# Interface mutations in a minibinder against a Streptomycetaceae SMI1/KNR4 family protein

Target sequence: MAMHPAIEALSRIMPTDTGVDEQIDWAAAEQELGTRLPADYKSFMETYGSGGINAVTYILRPVEAPNRLFAQGSIAEDTPGAQATWHHTPERWRPEVNPNDIMIWGRTPGPDILFWVTTGDDPDQWPVLVCGRHTKSDWTLYPCGMAEFLINLVTNQYDDAISINETRPPRFLHWREDERLNEAGIYEYYPED

Starting binder sequence: MLAYRARDEGDDEEFSAFLAKSIIWFANWLIRRLRRRGNNDEDEEFVELLESIIRFIRRYDPSNFEILYELYDFLDAIYRRIRRRR

Predicted complex (target, then binder):
Amino acid sequence: MAMHPAIEALSRIMPTDTGVDEQIDWAAAEQELGTRLPADYKSFMETYGSGGINAVTYILRPVEAPNRLFAQGSIAEDTPGAQATWHHTPERWRPEVNPNDIMIWGRTPGPDILFWVTTGDDPDQWPVLVCGRHTKSDWTLYPCGMAEFLINLVTNQYDDAISINETRPPRFLHWREDERLNEAGIYEYYPED
Amino acid sequence: MLAYRARDEGDDEEFSAFLAKSIIWFANWLIRRLRRRGNNDEDEEFVELLESIIRFIRRYDPSNFEILYELYDFLDAIYRRIRRRR
Repeated sequence: MAMHPAIEALSRIMPTDTGVDEQIDWAAAEQELGTRLPADYKSFMETYGSGGINAVTYILRPVEAPNRLFAQGSIAEDTPGAQATWHHTPERWRPEVNPNDIMIWGRTPGPDILFWVTTGDDPDQWPVLVCGRHTKSDWTLYPCGMAEFLINLVTNQYDDAISINETRPPRFLHWREDERLNEAGIYEYYPED
Repeated sequence: MLAYRARDEGDDEEFSAFLAKSIIWFANWLIRRLRRRGNNDEDEEFVELLESIIRFIRRYDPSNFEILYELYDFLDAIYRRIRRRR
């Protein structure tokens, strides 16, 4: 599959050398999720795979992978709990979205929860919604797709999008490489202060 | 939002399981940050504490919100201390 233009742009600022094609069966994953997924997300999974940007922003697989670390998860596994966060938000601070129409694609340790709002039949038009801890607004809608959001995040275009501030140049770490480095006692990809 | 003890009408078991998973991930993330800095006695005490929290959550019924909120607040206090120490 040709690389999506937004992922091509991301690859010029975030090296792909620790990324790997996640080798997703997209037809099976989309059948399990009950929806098609955005082209930029699929291109991300085929270029980088699942893992963390600077060990802060994790991008989830569509469906569960065997032998994953407990905390990683997947879109399919984690969306119900992420949707429940809307219900656990005091009513006056809830965003005006149907909680059945939000789907997690990423998260941070803060925690910040990164969603799409799955409005309409074209996944490529789904905007990003962030539920942030200690951000100026608890819930913030970003009128862009996932890849554009990530580019803006790692180029410091947002003041307060997520609760963990990170200024290092962006480095991706695939979840298998993260496991390998952790077993070897190597933590250089984690924030230092 | 997630820094507050929200009350509502959602699926409490789904939320509780998600929160427990988030706490374990945050604790493991803190451990890795501490190990990145190199080892000293105070950092090792924090690591042992974080590992104890992880073991507790894995044995505990995740449907109990009250404990999970307290543990999250406690992890956040540890995080703020780590950041201040350089």

All structures and outcomes here come from computational prediction, and no affinity has been measured.

## Binder helices 2 and 4

The first candidate combines E14R and Y72L. Binder E14, in helix 2, grazes target P80 and G81, while Y72, in helix 4, packs against target P111 and R133 and hydrogen-bonds to the P109 backbone. The pair is predicted to improve binding and becomes the best design so far. R14 rests on target P80, and L72 keeps the packing without the hydrogen bond. The pose also shifts, bringing binder R7 against target H87 and binder S22 against P111. Neither mutation can be credited separately.

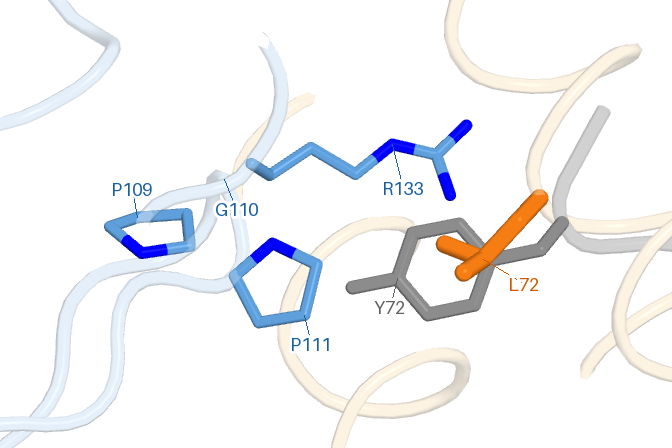
Y72L beside target P109, G110, P111 and R133, with the old side chain gray, the new one orange and target residues blue. The close-ups each come from a single predicted structure, whose polar contacts are dashed; the description keeps to bonds found in a majority of the models.

R32W replaces a helix 2 arginine that hydrogen-bonds to target N182 and lies against N182, Y187 and Y190. Predicted binding is about the same, so the mutation is not kept. Tryptophan retains the packing and reaches target F70, but the hydrogen bond goes, as do salt bridges from binder R33 and R37 to target D193. Gains and losses may cancel.

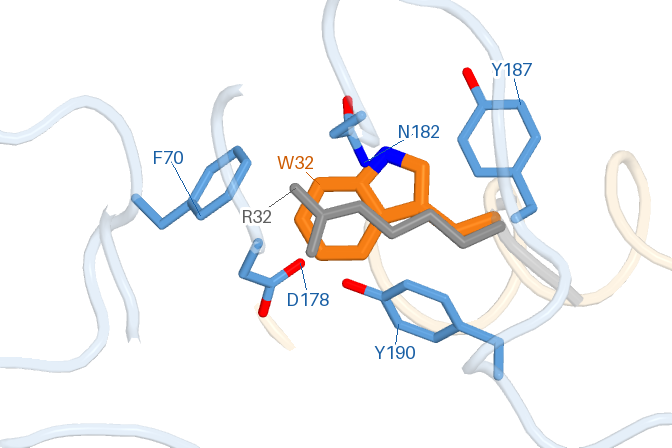
R32W with target F70, D178, N182, Y187 and Y190.

F65Q alters a helix 4 phenylalanine that leans on target H88. The complex is predicted to be about as stable as before, and F65 stays. Glutamine hydrogen-bonds to the same histidine, which apparently accepts either a polar or an aromatic partner.

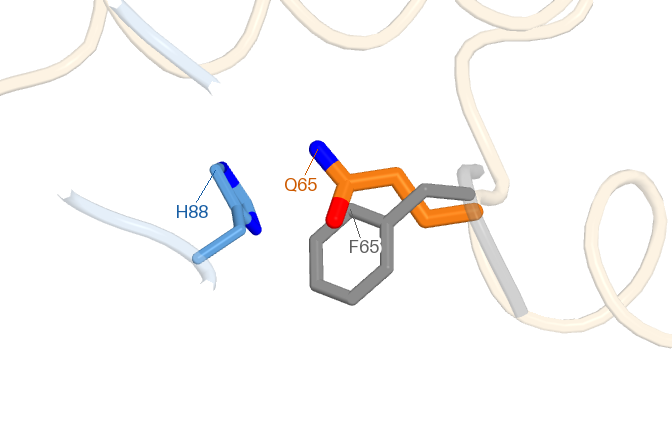
F65Q beside target H88.

In helix 2, S22N enlarges a serine that touches target P111. With little predicted effect on binding, it is set aside. Asparagine keeps that contact and adds a hydrogen bond to target R107, perhaps gaining no more than it gives up in bonds to water.

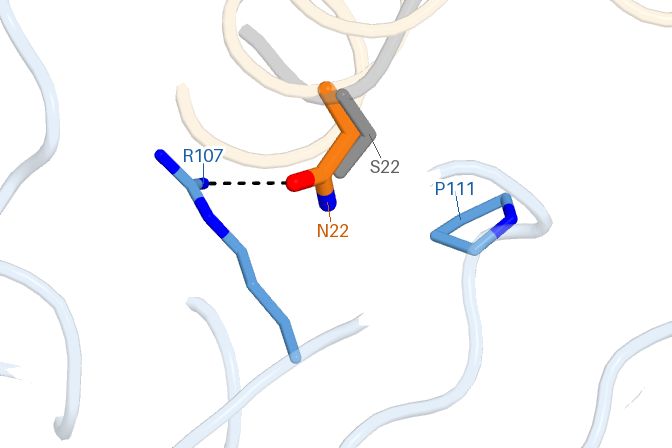
S22N with target R107 and P111.

R36K shortens a helix 2 arginine that packs against target Y187, E188, Y190 and E192, hydrogen-bonds to the E188 and Y190 backbones, and forms a salt bridge with E192. The candidate is predicted to bind much like the best design so far, which stands. Lysine reproduces these interactions, probably explaining the tie, although it sits near the like-charged target R168 and binder R37 loses its bridge to D193.

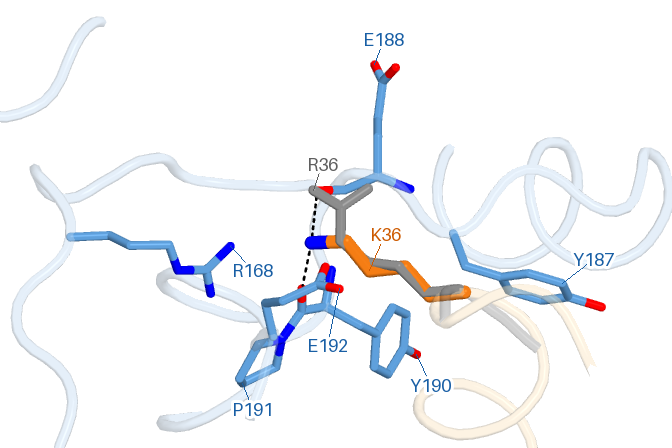
R36K among target R168, Y187, E188, Y190, P191 and E192.

D73N neutralizes a helix 4 aspartate paired with target R133. Predicted stability holds level, and the aspartate is retained. Asparagine hydrogen-bonds to R133, plausibly an adequate substitute for the salt bridge. Elsewhere, binder D76 gains packing on target H134, while binder R33 and R37 lose their bridges to D193.

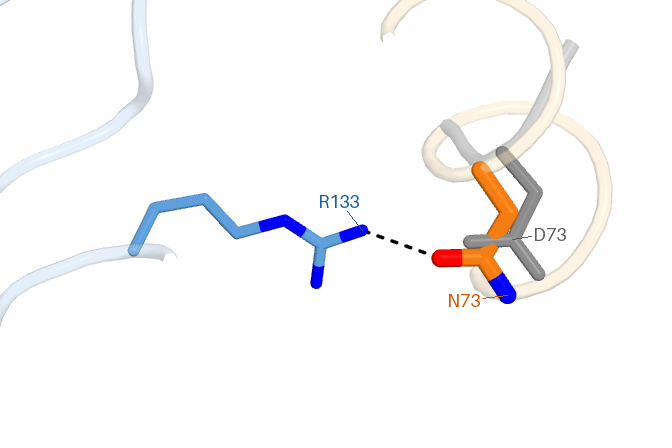
D73N beside target R133.

## Binder helix 1

Y4W changes a tyrosine with no consistent target contact. It is predicted neither to improve nor to impair binding and is not adopted. In a shifted pose, tryptophan packs against target L33, T79 and M103 and hydrogen-bonds to the L33 backbone. Binder R7 leaves target H87, which may offset the added contact.

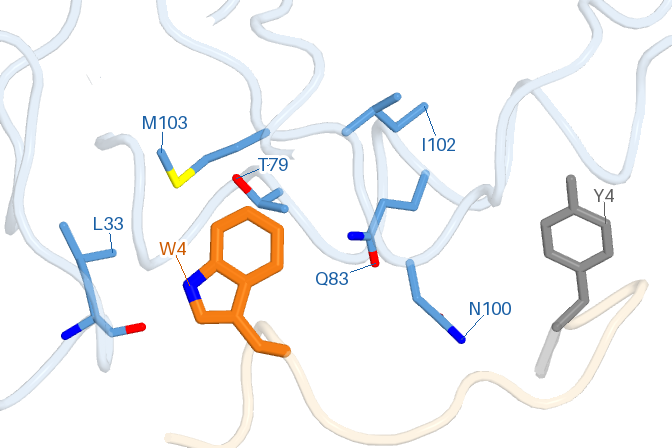
Y4W, with the old binder overlaid on the new pose, near target L33, T79, Q83, N100, I102 and M103.

## Helix 2 and the target's C-terminal region

R35K exchanges an arginine lying against target Y187. Binding is predicted to be essentially unchanged, so R35 remains. Lysine packs on the same ring, suggesting that either long side chain serves.

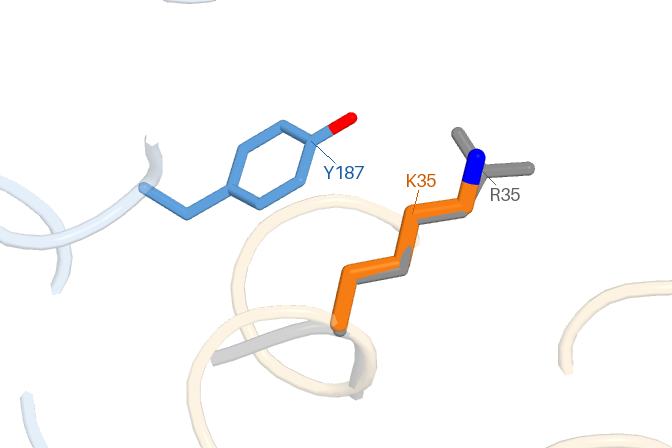
R35K beside target Y187.

Another candidate joins F15Y and R32M. Binder F15 sits on target A84, T85 and H88, and R32 contacts target N182, Y187 and Y190. The pair leaves predicted stability about level and is not carried forward. Both replacements preserve the packing, and although methionine cannot keep the hydrogen bond to N182, that bond appears dispensable.

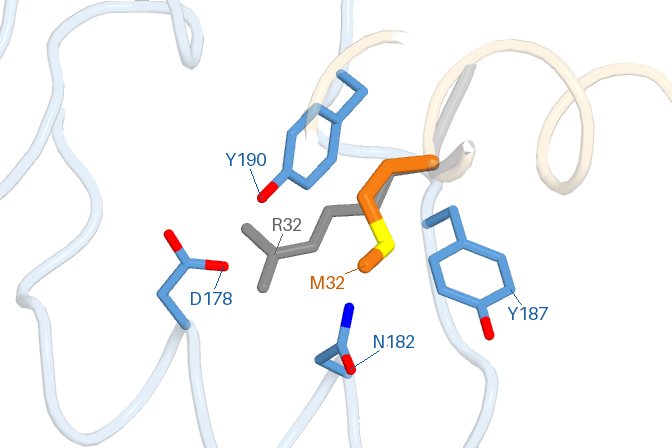
R32M with target D178, N182, Y187 and Y190.

R37D reverses the charge of an arginine that bridges to target D193. No clear change in binding is predicted, and the arginine stays. Aspartate hardly reaches target E192 or D193, so the original bridge, at the protein's very end, probably contributes little.

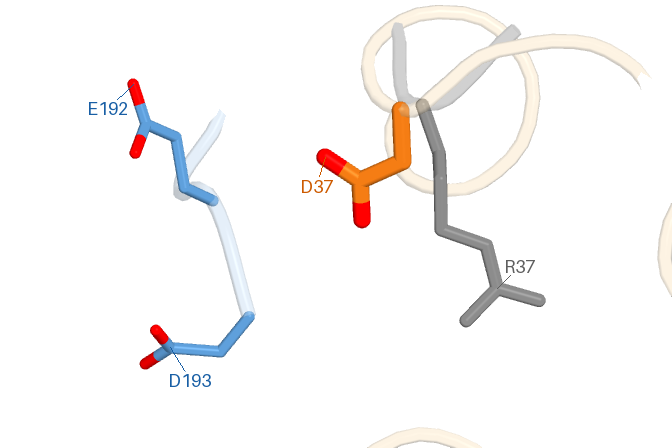
R37D near target E192 and D193.

R36N puts a short, neutral residue in place of the arginine spanning target Y187, E188, Y190 and E192. This candidate is predicted to bind comparably and is passed over. Asparagine loses the E192 salt bridge but packs on Y187 and E188 and hydrogen-bonds to the Y187 and Y190 backbones. Backbone bonding, shared by all three residues, may matter more than charge.

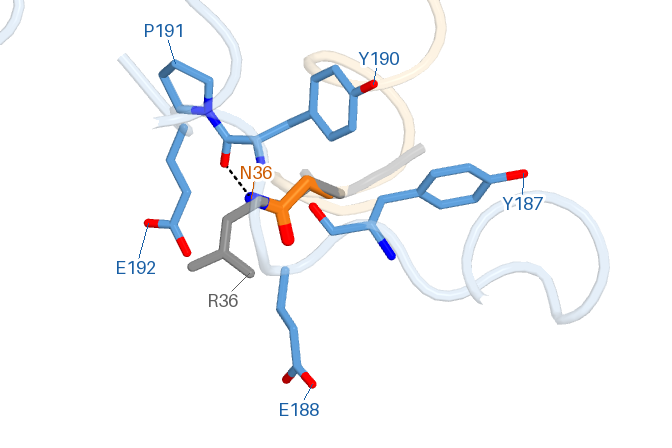
R36N with target Y187, E188, Y190, P191 and E192.

F26Q is combined with R36K, changing the phenylalanine on target P109 and the arginine paired with target E192. Together they have little predicted effect on stability, and neither is kept. Glutamine still rests on the proline and lysine again mimics arginine, so the preserved contacts likely account for the result.

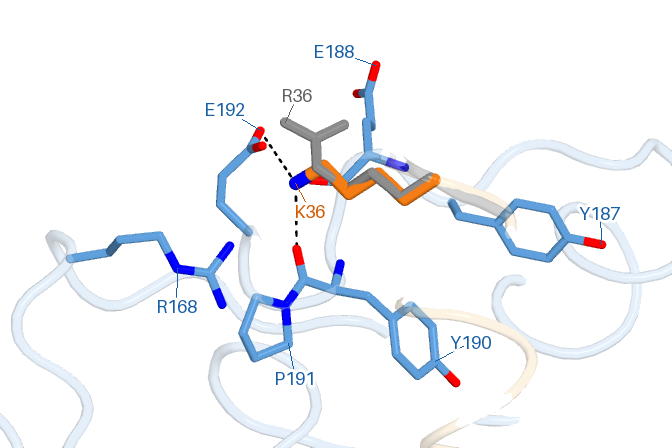
R36K amid target R168, Y187, E188, Y190, P191 and E192.

## The middle and N-terminal end of helix 2

W25I replaces a tryptophan that packs against target Y58, R107, T108 and P109. The mutation is predicted to stabilize the complex, making this candidate the best design so far. Isoleucine touches only target Q72 and R107. Binder F26 gains contact with target G110, and binder R32 loses its hydrogen bond to N182. The smaller side chain might let the helix settle differently, but the contacts do not clearly explain the gain.

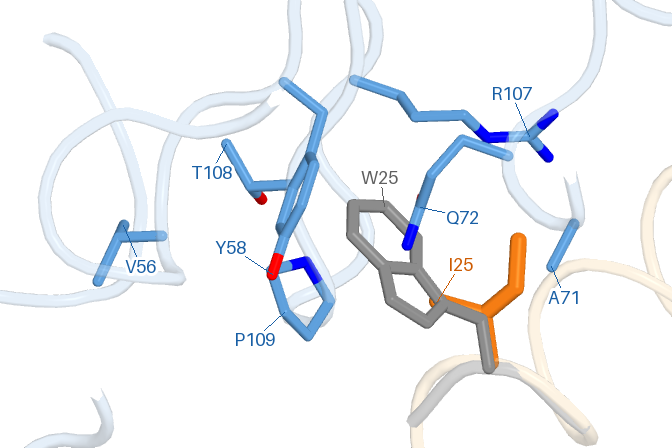
W25I with target V56, Y58, A71, Q72, R107, T108 and P109.

On this background, F15Y and R36K alter the ring on target A84, T85 and H88 and the arginine beside target E192. Predicted binding matches the best design so far, which is retained. Both conservative replacements keep the original partners, probably explaining the tie, and binder R32 regains its bond to target N182.

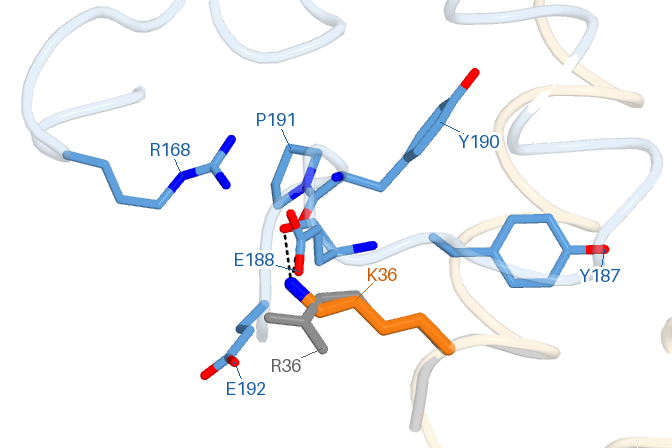
R36K near target R168, Y187, E188, Y190, P191 and E192.

D11I and I25F change an aspartate touching target H87 and the isoleucine against target Q72 and R107. The pair is predicted to leave stability much as it was and is not adopted. I11 adds contact with target A84, while F25 takes up the tryptophan's former partners and binder F26 loses target G110. The mutations could offset each other, so an aromatic at position 25 cannot be judged harmful in general.

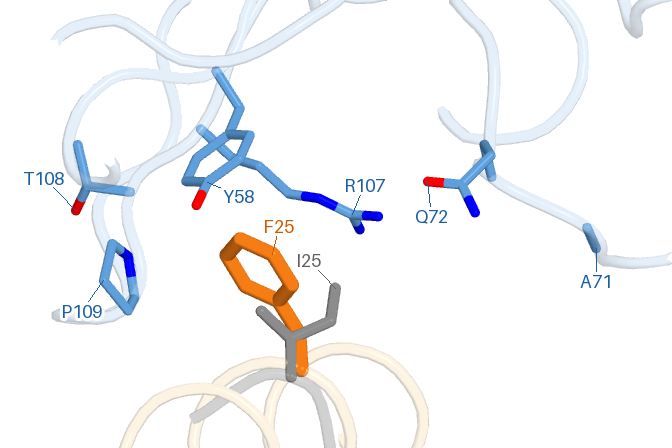
I25F with target Y58, A71, Q72, R107, T108 and P109.

F15Y alone adds a hydroxyl to the ring lying on target A84, T85 and H88. Binding is predicted to stay level, and phenylalanine is kept. Tyrosine packs on the same residues without forming a hydrogen bond, suggesting that the ring supplies the useful contact.

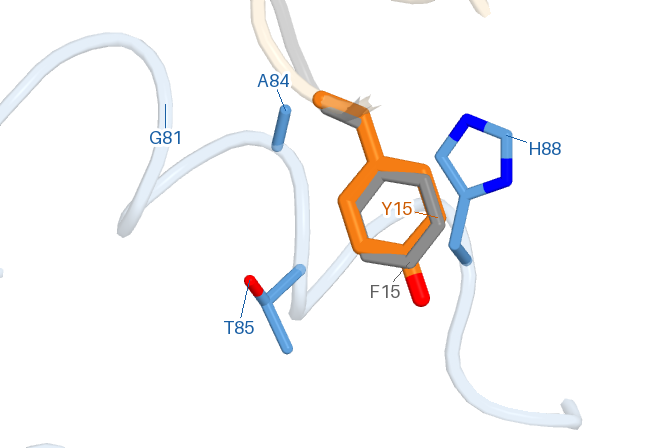
F15Y against target G81, A84, T85 and H88.

## The target's P111–R133 surface and Y187–Y190 patch

L72K introduces a charge where binder leucine packs against target P111 and R133. It is predicted to impair binding, so leucine stays. Lysine hydrogen-bonds to the target G110 backbone but loses the packing and places positive charge near R133. Binder D73 also loses its bridge to R133, D76 its hydrogen bond to target H134, and F26 its contact with G110. Repulsion and lost packing are the likely causes.

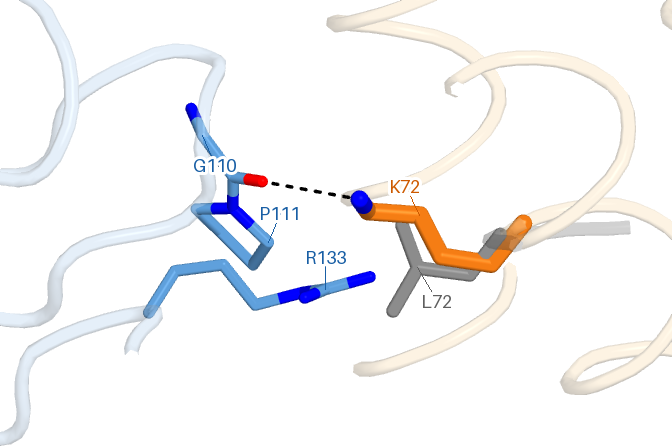
L72K beside target G110, P111 and R133.

R32G removes the binder side chain that packs on target N182, Y187 and Y190 and now hydrogen-bonds to Y190. Predicted stability is little changed, and the mutation is not taken up. Glycine only brushes the tyrosines. Since tryptophan and methionine were also tolerated, this side chain seems to contribute little overall.

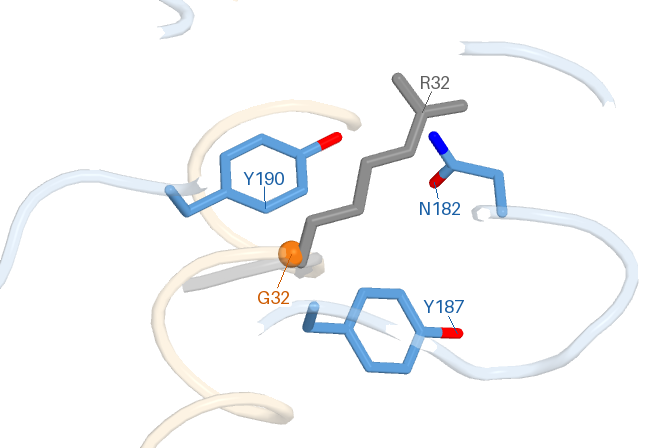
R32G with target N182, Y187 and Y190.

## What the predictions favor

The best design overall carries E14R, W25I and Y72L. It is predicted to bind better than the starting design, with a confidently modelled interface.

Final binder sequence: MLAYRARDEGDDERFSAFLAKSIIIFANWLIRRLRRRGNNDEDEEFVELLESIIRFIRRYDPSNFEILYELLDFLDAIYRRIRRRR

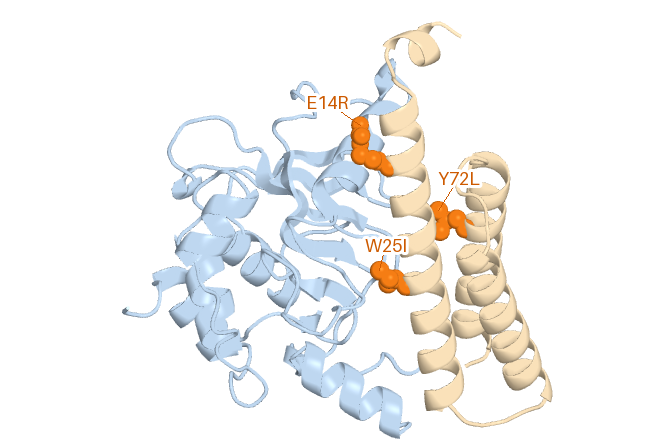
The whole final complex, with the target pale blue, the binder pale orange and side chains differing from the start as orange spheres.

Binder helix 2 carries most of the modelled interface. F15 lies on target A84, T85 and H88, where tyrosine also serves. F18 packs among target G81, A82, I104 and I113, W29 against target P109, I164, Y190 and P191, and K21 pairs with target E77 and D78, although these three binder positions were never varied. At position 25, facing target R107, the predictions favor isoleucine over tryptophan. Binder R14, on target P80, was favored only together with L72.

On helix 4, the predictions favor an uncharged side chain such as leucine at position 72, packed against target P111 and R133 and flanked by acidic or polar partners for R133 at binder positions 73 and 76. Positive charge at position 72 is the clearest thing to avoid. Binder positions 32 and 35–37 tolerate the replacements tried, with backbone hydrogen bonding retained at 36, and added contacts at positions 4, 22 or 32 bring no predicted benefit.